The target is a YCII-related domain-containing protein from Gammaproteobacteria.

Target sequence: MQREADSVKRYGIRMTLPEGDPFRAPHLLGPHWEEIQWFDSARERDEALECMRNPPPYYRRGDAATLVYEKVER

Starting nanobody (VHH), numbered sequentially rather than by an antibody scheme: QVQLVESGGGVVQPGRSLRLSCAASGFTSSILVMGWYRQAPGKQRELVARIGIRSGSINYADSVKGRFTISRDNSKNTMYLQMNSLKPEDTAVYYCAAFEGIPPPLFDFHWGQGTQVTVSS

Predicted complex (target, then binder):
Amino acid sequence: MQREADSVKRYGIRMTLPEGDPFRAPHLLGPHWEEIQWFDSARERDEALECMRNPPPYYRRGDAATLVYEKVER
Amino acid sequence: QVQLVESGGGVVQPGRSLRLSCAASGFTSSILVMGWYRQAPGKQRELVARIGIRSGSINYADSVKGRFTISRDNSKNTMYLQMNSLKPEDTAVYYCAAFEGIPPPLFDFHWGQGTQVTVSS
Repeated sequence: MQREADSVKRYGIRMTLPEGDPFRAPHLLGPHWEEIQWFDSARERDEALECMRNPPPYYRRGDAATLVYEKVER
Repeated sequence: QVQLVESGGGVVQPGRSLRLSCAASGFTSSILVMGWYRQAPGKQRELVARIGIRSGSINYADSVKGRFTISRDNSKNTMYLQMNSLKPEDTAVYYCAAFEGIPPPLFDFHWGQGTQVTVSS
């Protein structure tokens, strides 16, 4: 039995680039880039996701691409 | 703003090794990805290696797998590229790069100034 199961964070947020985003270029992140942030609970994950999708207005400039966020579990 | 400074480039003979360093400063807590890219004369800039800061996921270009190793020292905000078994086709300017999300949802790619690596006999 894997000891990793006792410490494994099971709730995640997958971050990817939207279709057409310039950072999908092969010399940058590529079309298949992803990053996953893992959390101890669904509550922590859902709260973090809310913050990621709804940043304070003074941080938004309107001309930058937004990452695609997706809930994942393992 | 993230600032990236590369070091460790030089001229070496085929089969030898070099180690590149990239020191990151500024708002480094928002960096999602760091990596090494290279550009040879007359060619487009290409990925060499990158590492996900939160996940630790590592990706290499096929041409460098088994020869190059990317690593990071979290305590010093420093990324390394160990380049072993160097070949003439590795000759390029090597750039440290960081993908930053400050503040979300604003995302940008940051580049260092580049360091020249020349592999020739």

All structures and effects on binding described here are computed predictions, not measurements.

## Round 1: R54→S and L106→E

The binder takes R54→S in CDR2 and L106→E in CDR3, and predicted affinity is essentially unchanged. One mutation removes a long, positive side chain, and the other replaces a hydrocarbon with an acid. Neither the starting nanobody nor this variant can be placed reliably on the target, so there are no contacts to interpret. The starting sequence remains the baseline.

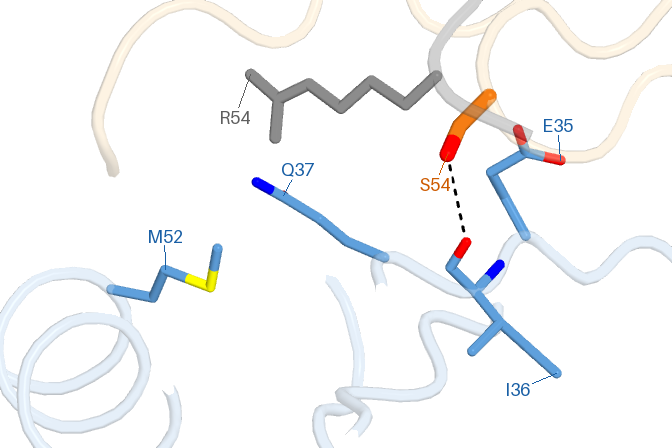
Binder mutation R54→S, with the old side chain in gray, the new one in orange and target residues E35, I36, Q37 and M52 in blue. Here and below, any dashes link polar atoms that lie close in one sampled model; the discussion ignores those that don't recur across predictions.

## Round 2: P103→G and L106→S

Pairing P103→G with L106→S, both in the binder's CDR3, leaves predicted affinity about where it was. The mutations should make the loop more flexible and less hydrophobic. The baseline has no dependable binding geometry for comparison, and in the variant neither G103 nor S106 keeps a consistent hold on the target. Neither is retained.

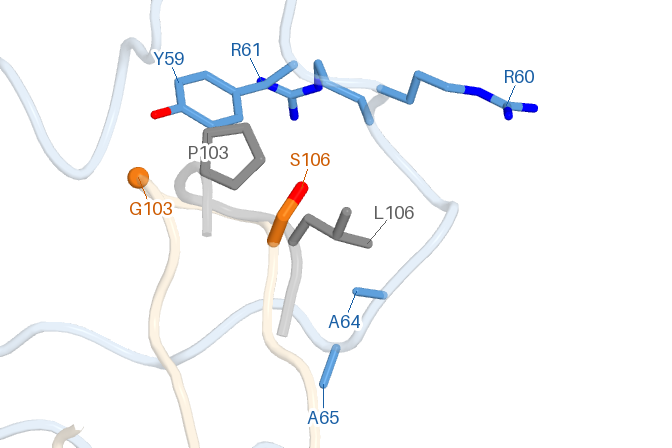
Binder mutations L106→S and P103→G, with target residues Y59, R60, R61, A64 and A65.

## Round 3: F99→W and P105→Y

Together, F99→W and P105→Y in the binder's CDR3 are predicted to destabilize the complex. Both add aromatic bulk, and the second also releases the backbone constraint of a proline. Large rings generally help only where a surface has room for them, but with the binding mode uncertain before and after, no particular clash can be identified. The baseline stands.

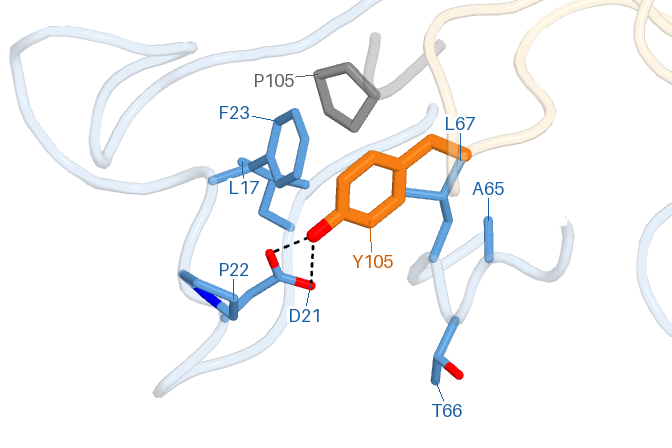
Binder mutation P105→Y, with the old binder laid onto the new pose, beside target residues including D21, F23, T66 and L67.

## Round 4: G52→R and F107→L

With G52→R in CDR2 and F107→L in CDR3, the binder's predicted affinity is lower. A long, charged side chain appears where there was none, while a flat ring gives way to a smaller, branched group. Either could be costly, and the modelled complexes are too uncertain to say which. Both mutations are dropped.

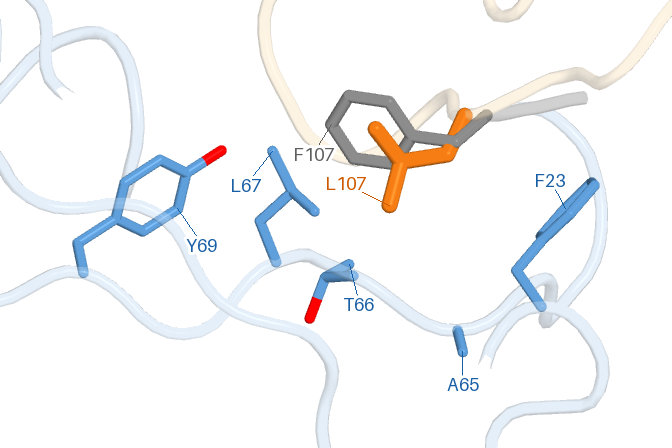
Binder mutation F107→L, with target residues F23, A65, T66, L67 and Y69.

## Round 5: S55→Y and L106→I

The binder mutations S55→Y in CDR2 and L106→I in CDR3 make no clear difference to predicted affinity. Although the baseline has no well-defined placement, the variant lays Y55 against target strand residues M15, E35, I36 and Q37, with a hydrogen bond to Q37. Binder I106 only grazes target A64. Tyrosine seems suited to this mixed polar and nonpolar surface, yet its contacts bring no net advantage, and the pair is set aside.

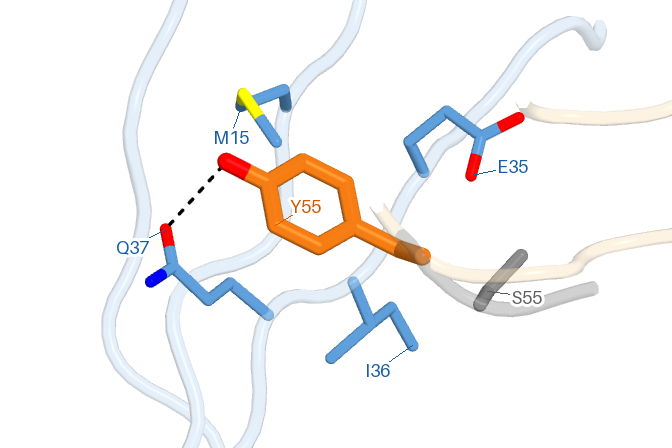
Binder mutation S55→Y, with target residues M15, E35, I36 and Q37.

## Round 6: L32→Y and I53→V

After L32→Y in CDR1 and I53→V in CDR2, the binder has lower predicted affinity. Position 32 becomes larger and more polar, while position 53 is shortened by one carbon. Neither version of the binder settles convincingly on the target, so contacts cannot account for the decline. The starting sequence is still the baseline.

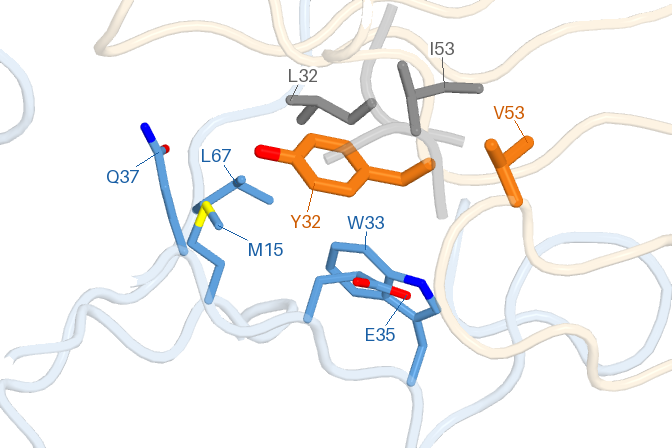
Binder mutations L32→Y and I53→V, with target residues M15, W33, E35, Q37 and L67.

## Round 7: R54→L and P105→G

Combining R54→L in the binder's CDR2 with P105→G in its CDR3 is predicted to stabilize the complex. A previously uncertain binding mode becomes defined. Binder L54 rests against target strand residues E35 and Q37 and makes a backbone hydrogen bond to E35, while binder G105 lightly brushes target loop residues A64 and A65.

Glutamate and glutamine have nonpolar stems beneath their polar tips, and leucine may cover these more readily than a mobile, charged arginine. Glycine may also let CDR3 adopt a shape that proline forbids. The two contributions cannot be separated, and both mutations enter the new baseline.

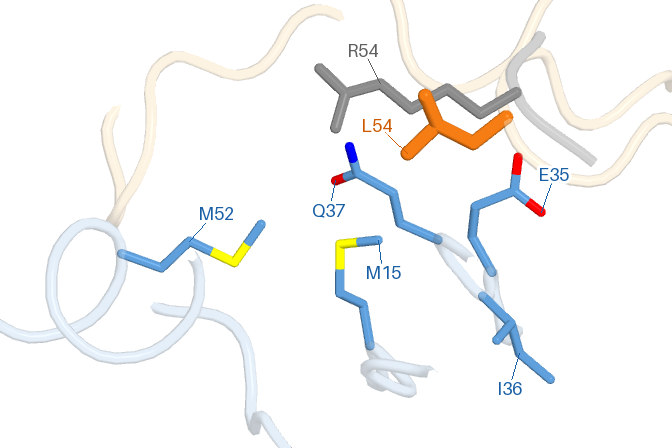
Binder mutation R54→L, with target residues M15, E35, I36, Q37 and M52.

## Round 8: S55→H and F99→V

When the binder receives S55→H in CDR2 and F99→V in CDR3, predicted affinity is much lower. In the baseline, binder S55 hydrogen-bonds to target E35 through both backbone and side chain, and binder F99 sits against the hydrophobic target residues F23, L29 and W33. The variant has no reliable placement. Histidine may be unable to reproduce the compact geometry of the serine hydroxyl, and valine may be too short to span the hydrophobic patch. The round 7 baseline is kept.

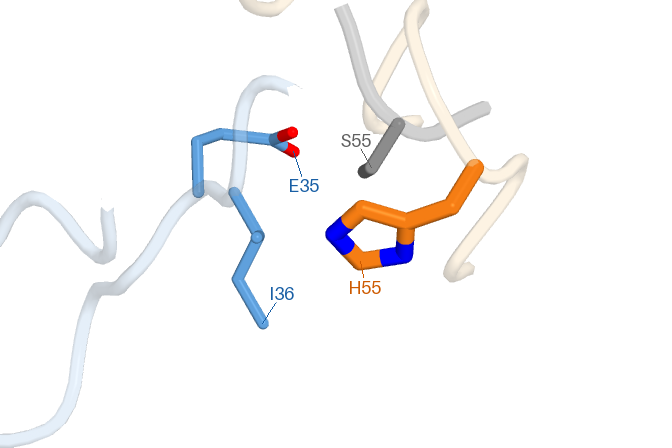
Binder mutation S55→H, with target residues E35 and I36.

## Round 9: F99→Y and P104→I

The binder's CDR3 pair F99→Y and P104→I is predicted to destabilize the complex. Beforehand, binder F99 meets target F23, L29 and W33, and binder P104 lies against target P55; afterward, the binding mode is uncertain. Tyrosine keeps the ring but adds a hydroxyl, which may be costly to bury among nonpolar groups. Isoleucine keeps the hydrophobic character of proline without its hold on the backbone. Either could explain the result, and neither is carried forward.

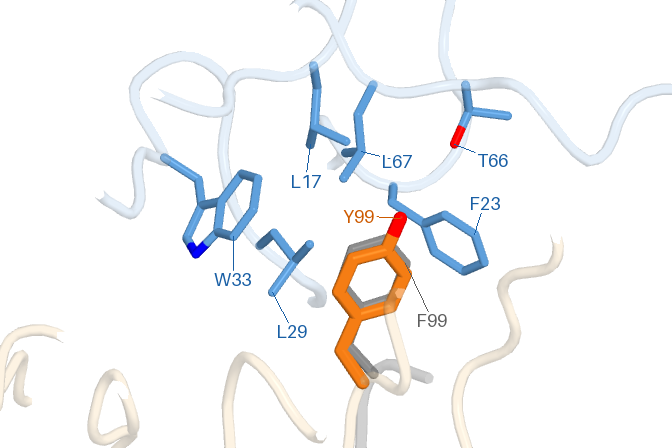
Binder mutation F99→Y, with target residues L17, F23, L29, W33, T66 and L67.

## Round 10: F99→L and P104→V

At the same binder positions, F99→L and P104→V give lower predicted affinity. The variant is too poorly defined to show what becomes of the baseline's contacts with target F23, L29, W33 and P55. Both new side chains are nonpolar, which suggests that hydrophobicity alone is insufficient: the broad face of phenylalanine, the rigidity of proline or both may matter. The baseline is unchanged.

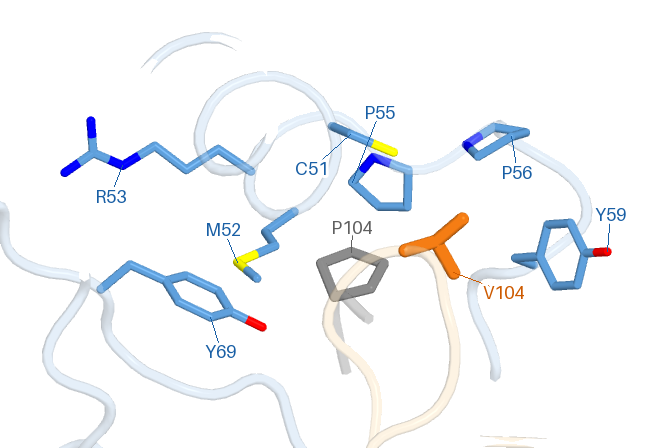
Binder mutation P104→V, with target residues including M52, P55, P56 and Y59.

## Round 11: S55→N and P103→W

With S55→N in CDR2 and P103→W in CDR3, the binder's predicted affinity is lower. The baseline uses binder S55 to hydrogen-bond with target E35 and binder P103 to contact M52 on a target helix, whereas the variant finds no convincing orientation. Asparagine can donate a hydrogen bond, but from farther out than serine, and tryptophan needs far more room than proline. Poor fit at either site is plausible, and both mutations are discarded.

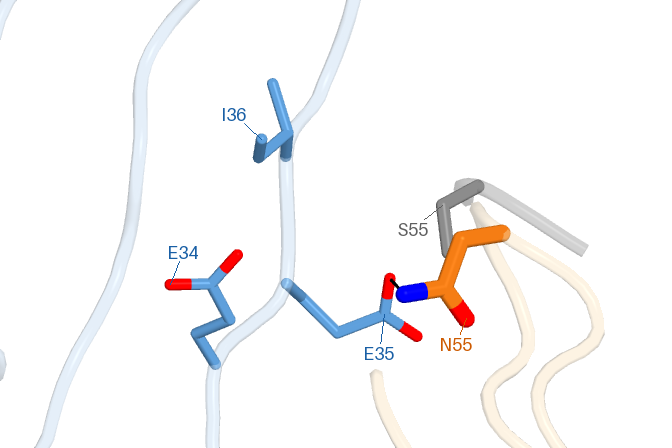
Binder mutation S55→N, with target residues E34, E35 and I36.

## Round 12: G52→L and P104→A

Introducing G52→L in the binder's CDR2 and P104→A in its CDR3 is predicted to destabilize the complex severely. In the baseline, binder G52 just reaches target E35, and binder P104 leans on target P55. The variant cannot be positioned with any assurance. A glycine with little contact can still matter by leaving space or permitting a turn, an idea consistent with round 4. Alanine at 104 may also loosen CDR3, so the cause stays unresolved. The baseline holds.

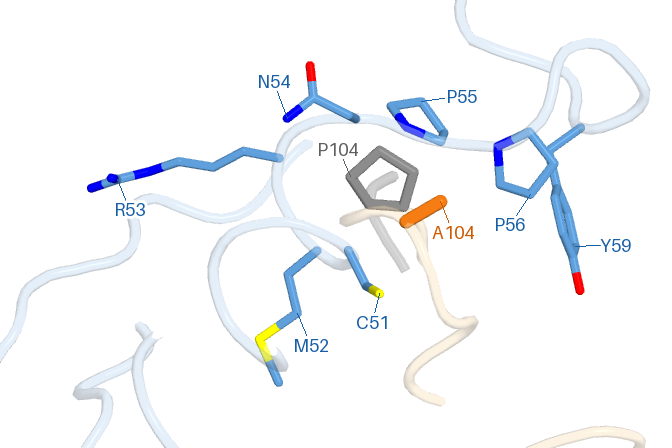
Binder mutation P104→A, with target residues including M52, P55, P56 and Y59.

## Round 13: L54→H and G105→V

The binder takes L54→H in CDR2 and G105→V in CDR3, with no appreciable change in predicted affinity. Like leucine, H54 lies against target E35 and Q37 and keeps the backbone hydrogen bond to E35. V105 has no lasting contact, where glycine skimmed target A64 and A65.

Elsewhere, binder P104, L106 and F107 gain contacts with target Y58, D63 and F23, respectively, while binder V33 loses target L29 and binder W111 loses target L28. These gains and losses may roughly cancel. The mutations are not adopted.

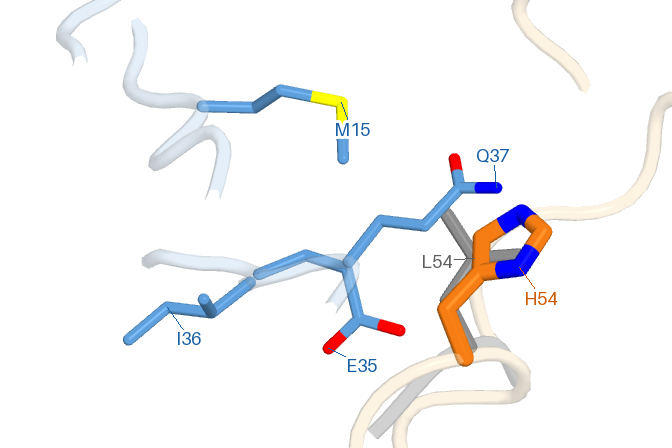
Binder mutation L54→H, with target residues M15, E35, I36 and Q37.

## Round 14: L54→F and D108→G

With L54→F in CDR2 and D108→G in CDR3, the binder's predicted affinity is higher. F54 preserves the contacts with target E35 and Q37, including the backbone hydrogen bond to E35, and extends to target M15. Methionine is a favorable partner for an aromatic ring, so broader coverage of the strands is a plausible contributor.

Binder position 108 has only a glancing contact with target F23 before and after, though removing its charge and freeing its backbone could help CDR3 settle. Binder P103 also gains a contact with target P55. Neither mutation is tested alone, and both join the baseline.

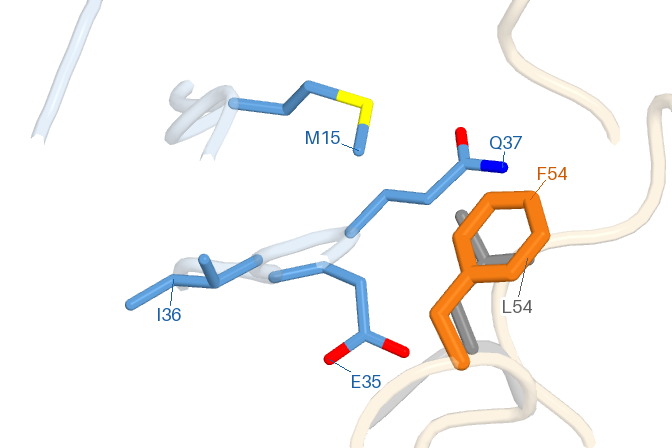
Binder mutation L54→F, with target residues M15, E35, I36 and Q37.

## Round 15: S55→R and P103→N

The binder mutations S55→R in CDR2 and P103→N in CDR3 leave predicted affinity far lower. R55 lies along target E34 and I36, forms a salt bridge with E34 and retains the backbone hydrogen bond to E35, but serine's side-chain bond to E35 is gone. Binder P103 had rested against target P55 and Y59, whereas N103 finds no stable partner. The new salt bridge evidently does not make up for what the pair gives away, and the round 14 baseline remains.

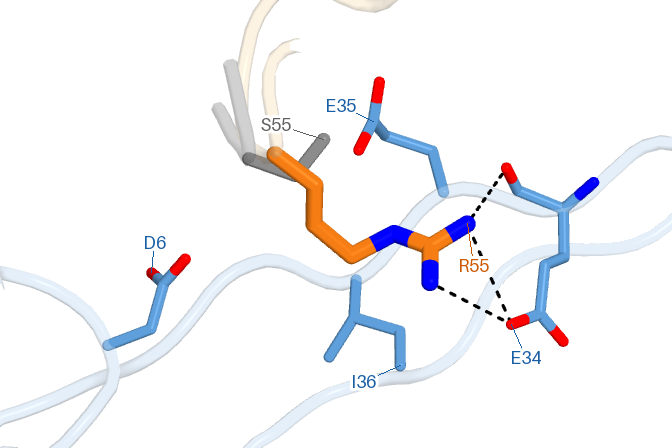
Binder mutation S55→R, with target residues D6, E34, E35 and I36.

## Round 16: R50→M and F107→Y

Together, R50→M in the binder's CDR2 and F107→Y in its CDR3 are predicted to stabilize the complex. Binder R50 had hydrogen-bonded to the backbone of target L29; M50 instead makes a nonpolar contact with that leucine. Binder Y107 keeps the ring's contacts with target F23, T66 and L67, and also meets target D21, forming a hydrogen bond to it.

Methionine may spare the interface a partly buried charge. The tyrosine hydroxyl, for its part, finds an acceptor at the edge of a hydrophobic patch, which could repay the cost of leaving water. Either or both may supply the gain, and the pair is carried into the baseline.

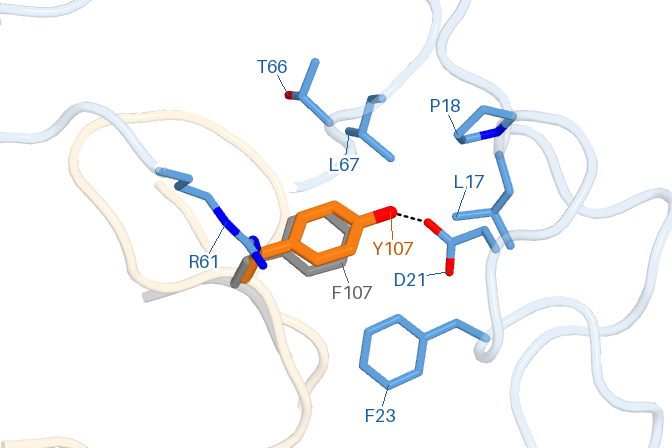
Binder mutation F107→Y, with target residues including D21, F23, T66 and L67.

## Round 17: L32→K and S55→D

After L32→K in CDR1 and S55→D in CDR2, the binder has lower predicted affinity. Binder L32 had contacted target M15 and W33; K32 keeps M15 but trades W33 for L67, placing a charged side chain among nonpolar neighbors. Binder D55 retains the backbone hydrogen bond to target E35 and adds a bond to the backbone of target I36, but its carboxylate sits close to that of E35. Charge burial and repulsion are both plausible penalties. Neither mutation is kept.

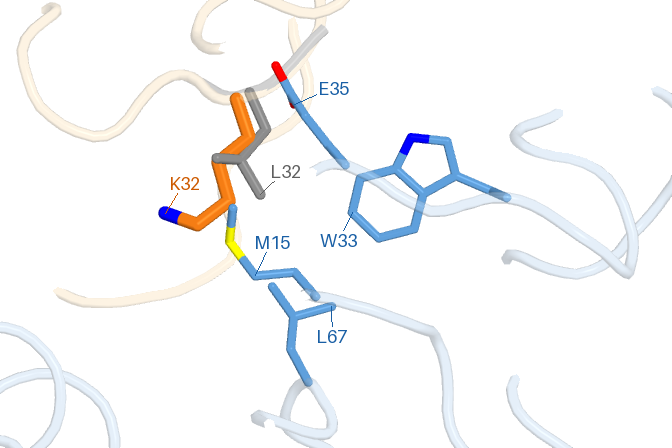
Binder mutation L32→K, with target residues M15, W33, E35 and L67.

## Round 18: S55→R and F109→V

Pairing S55→R in the binder's CDR2 with F109→V in its CDR3 is predicted to destabilize the complex greatly. R55 scarcely reaches target E35, and serine's hydrogen bonds are lost. Where binder F109 spanned target F23, L28 and L29, V109 merely brushes F23.

The binder also shifts on the target. Its F54 gains target I36, its F99 gains target L28, and its S57 hydrogen-bonds to the backbone of target E34. Meanwhile, its L32 leaves target M15 and W33, and its P103 leaves target P55. Weakening anchors in both loops probably allows this rearrangement, and the baseline is retained.

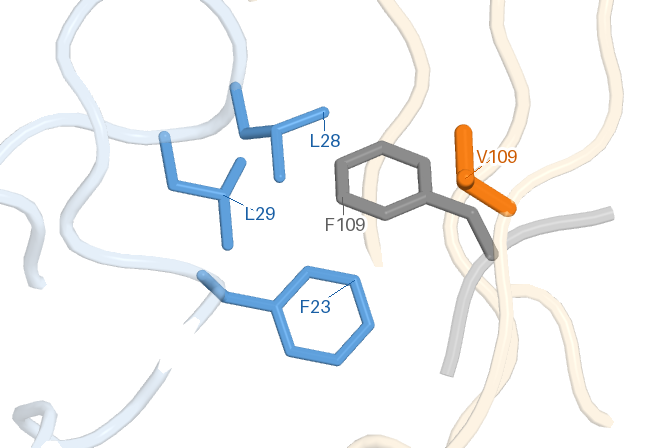
Binder mutation F109→V, with target residues F23, L28 and L29.

## The final design and what the target favors

The best design overall is the baseline from round 16, which differs from the start by R50→M, R54→F, P105→G, F107→Y and D108→G. Its predicted affinity is far higher than that of the starting nanobody, although confidence in its modelled interface is only moderate.

Final sequence: QVQLVESGGGVVQPGRSLRLSCAASGFTSSILVMGWYRQAPGKQRELVAMIGIFSGSINYADSVKGRFTISRDNSKNTMYLQMNSLKPEDTAVYYCAAFEGIPPGLYGFHWGQGTQVTVSS

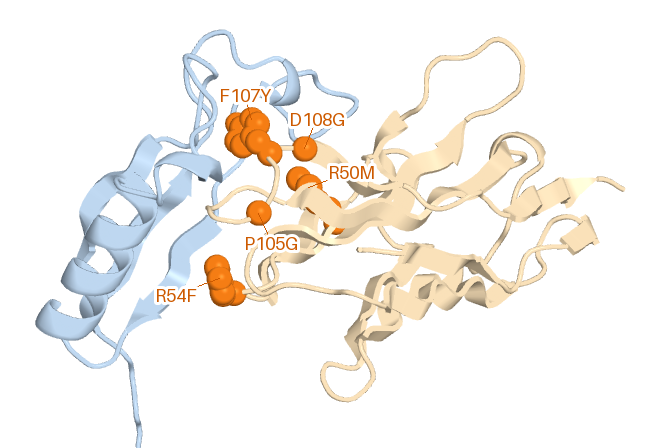
The whole final complex, with the target in pale blue, the binder in pale orange and side chains that differ from the start as orange spheres.

Because the mutations come in pairs, preferences at single positions are inferences. Along the target's strands, the predictions favor backbone hydrogen bonds from binder I53, F54 and S55 to target E35. They point to an aromatic ring at binder position 54 that reaches target M15, and a small hydroxyl side chain at 55.

Around target F23, L28, L29 and W33, the predictions favor nonpolar cover: phenylalanine at binder positions 99 and 109, supported by L32, V33 and M50. Tyrosine at binder position 107 combines ring contacts with a hydrogen bond to target D21. Binder framework residues Y37 and W111 meet target L28, and binder Q44 meets target H27. In CDR3, the hydrophobic I102 bridges target M15 and M52, while binder prolines 103 and 104 rest against target P55 and Y59, with glycine accommodated at 105 and 108.

The binder changes to avoid are those that accompany lower predicted affinity: bulk at 52, a charged or larger polar residue at 32, replacement of S55 once it engages target E35, and loss of either proline once CDR3 is seated. The predictions likewise favor keeping phenylalanine at 99 and aromatic rings at 107 and 109.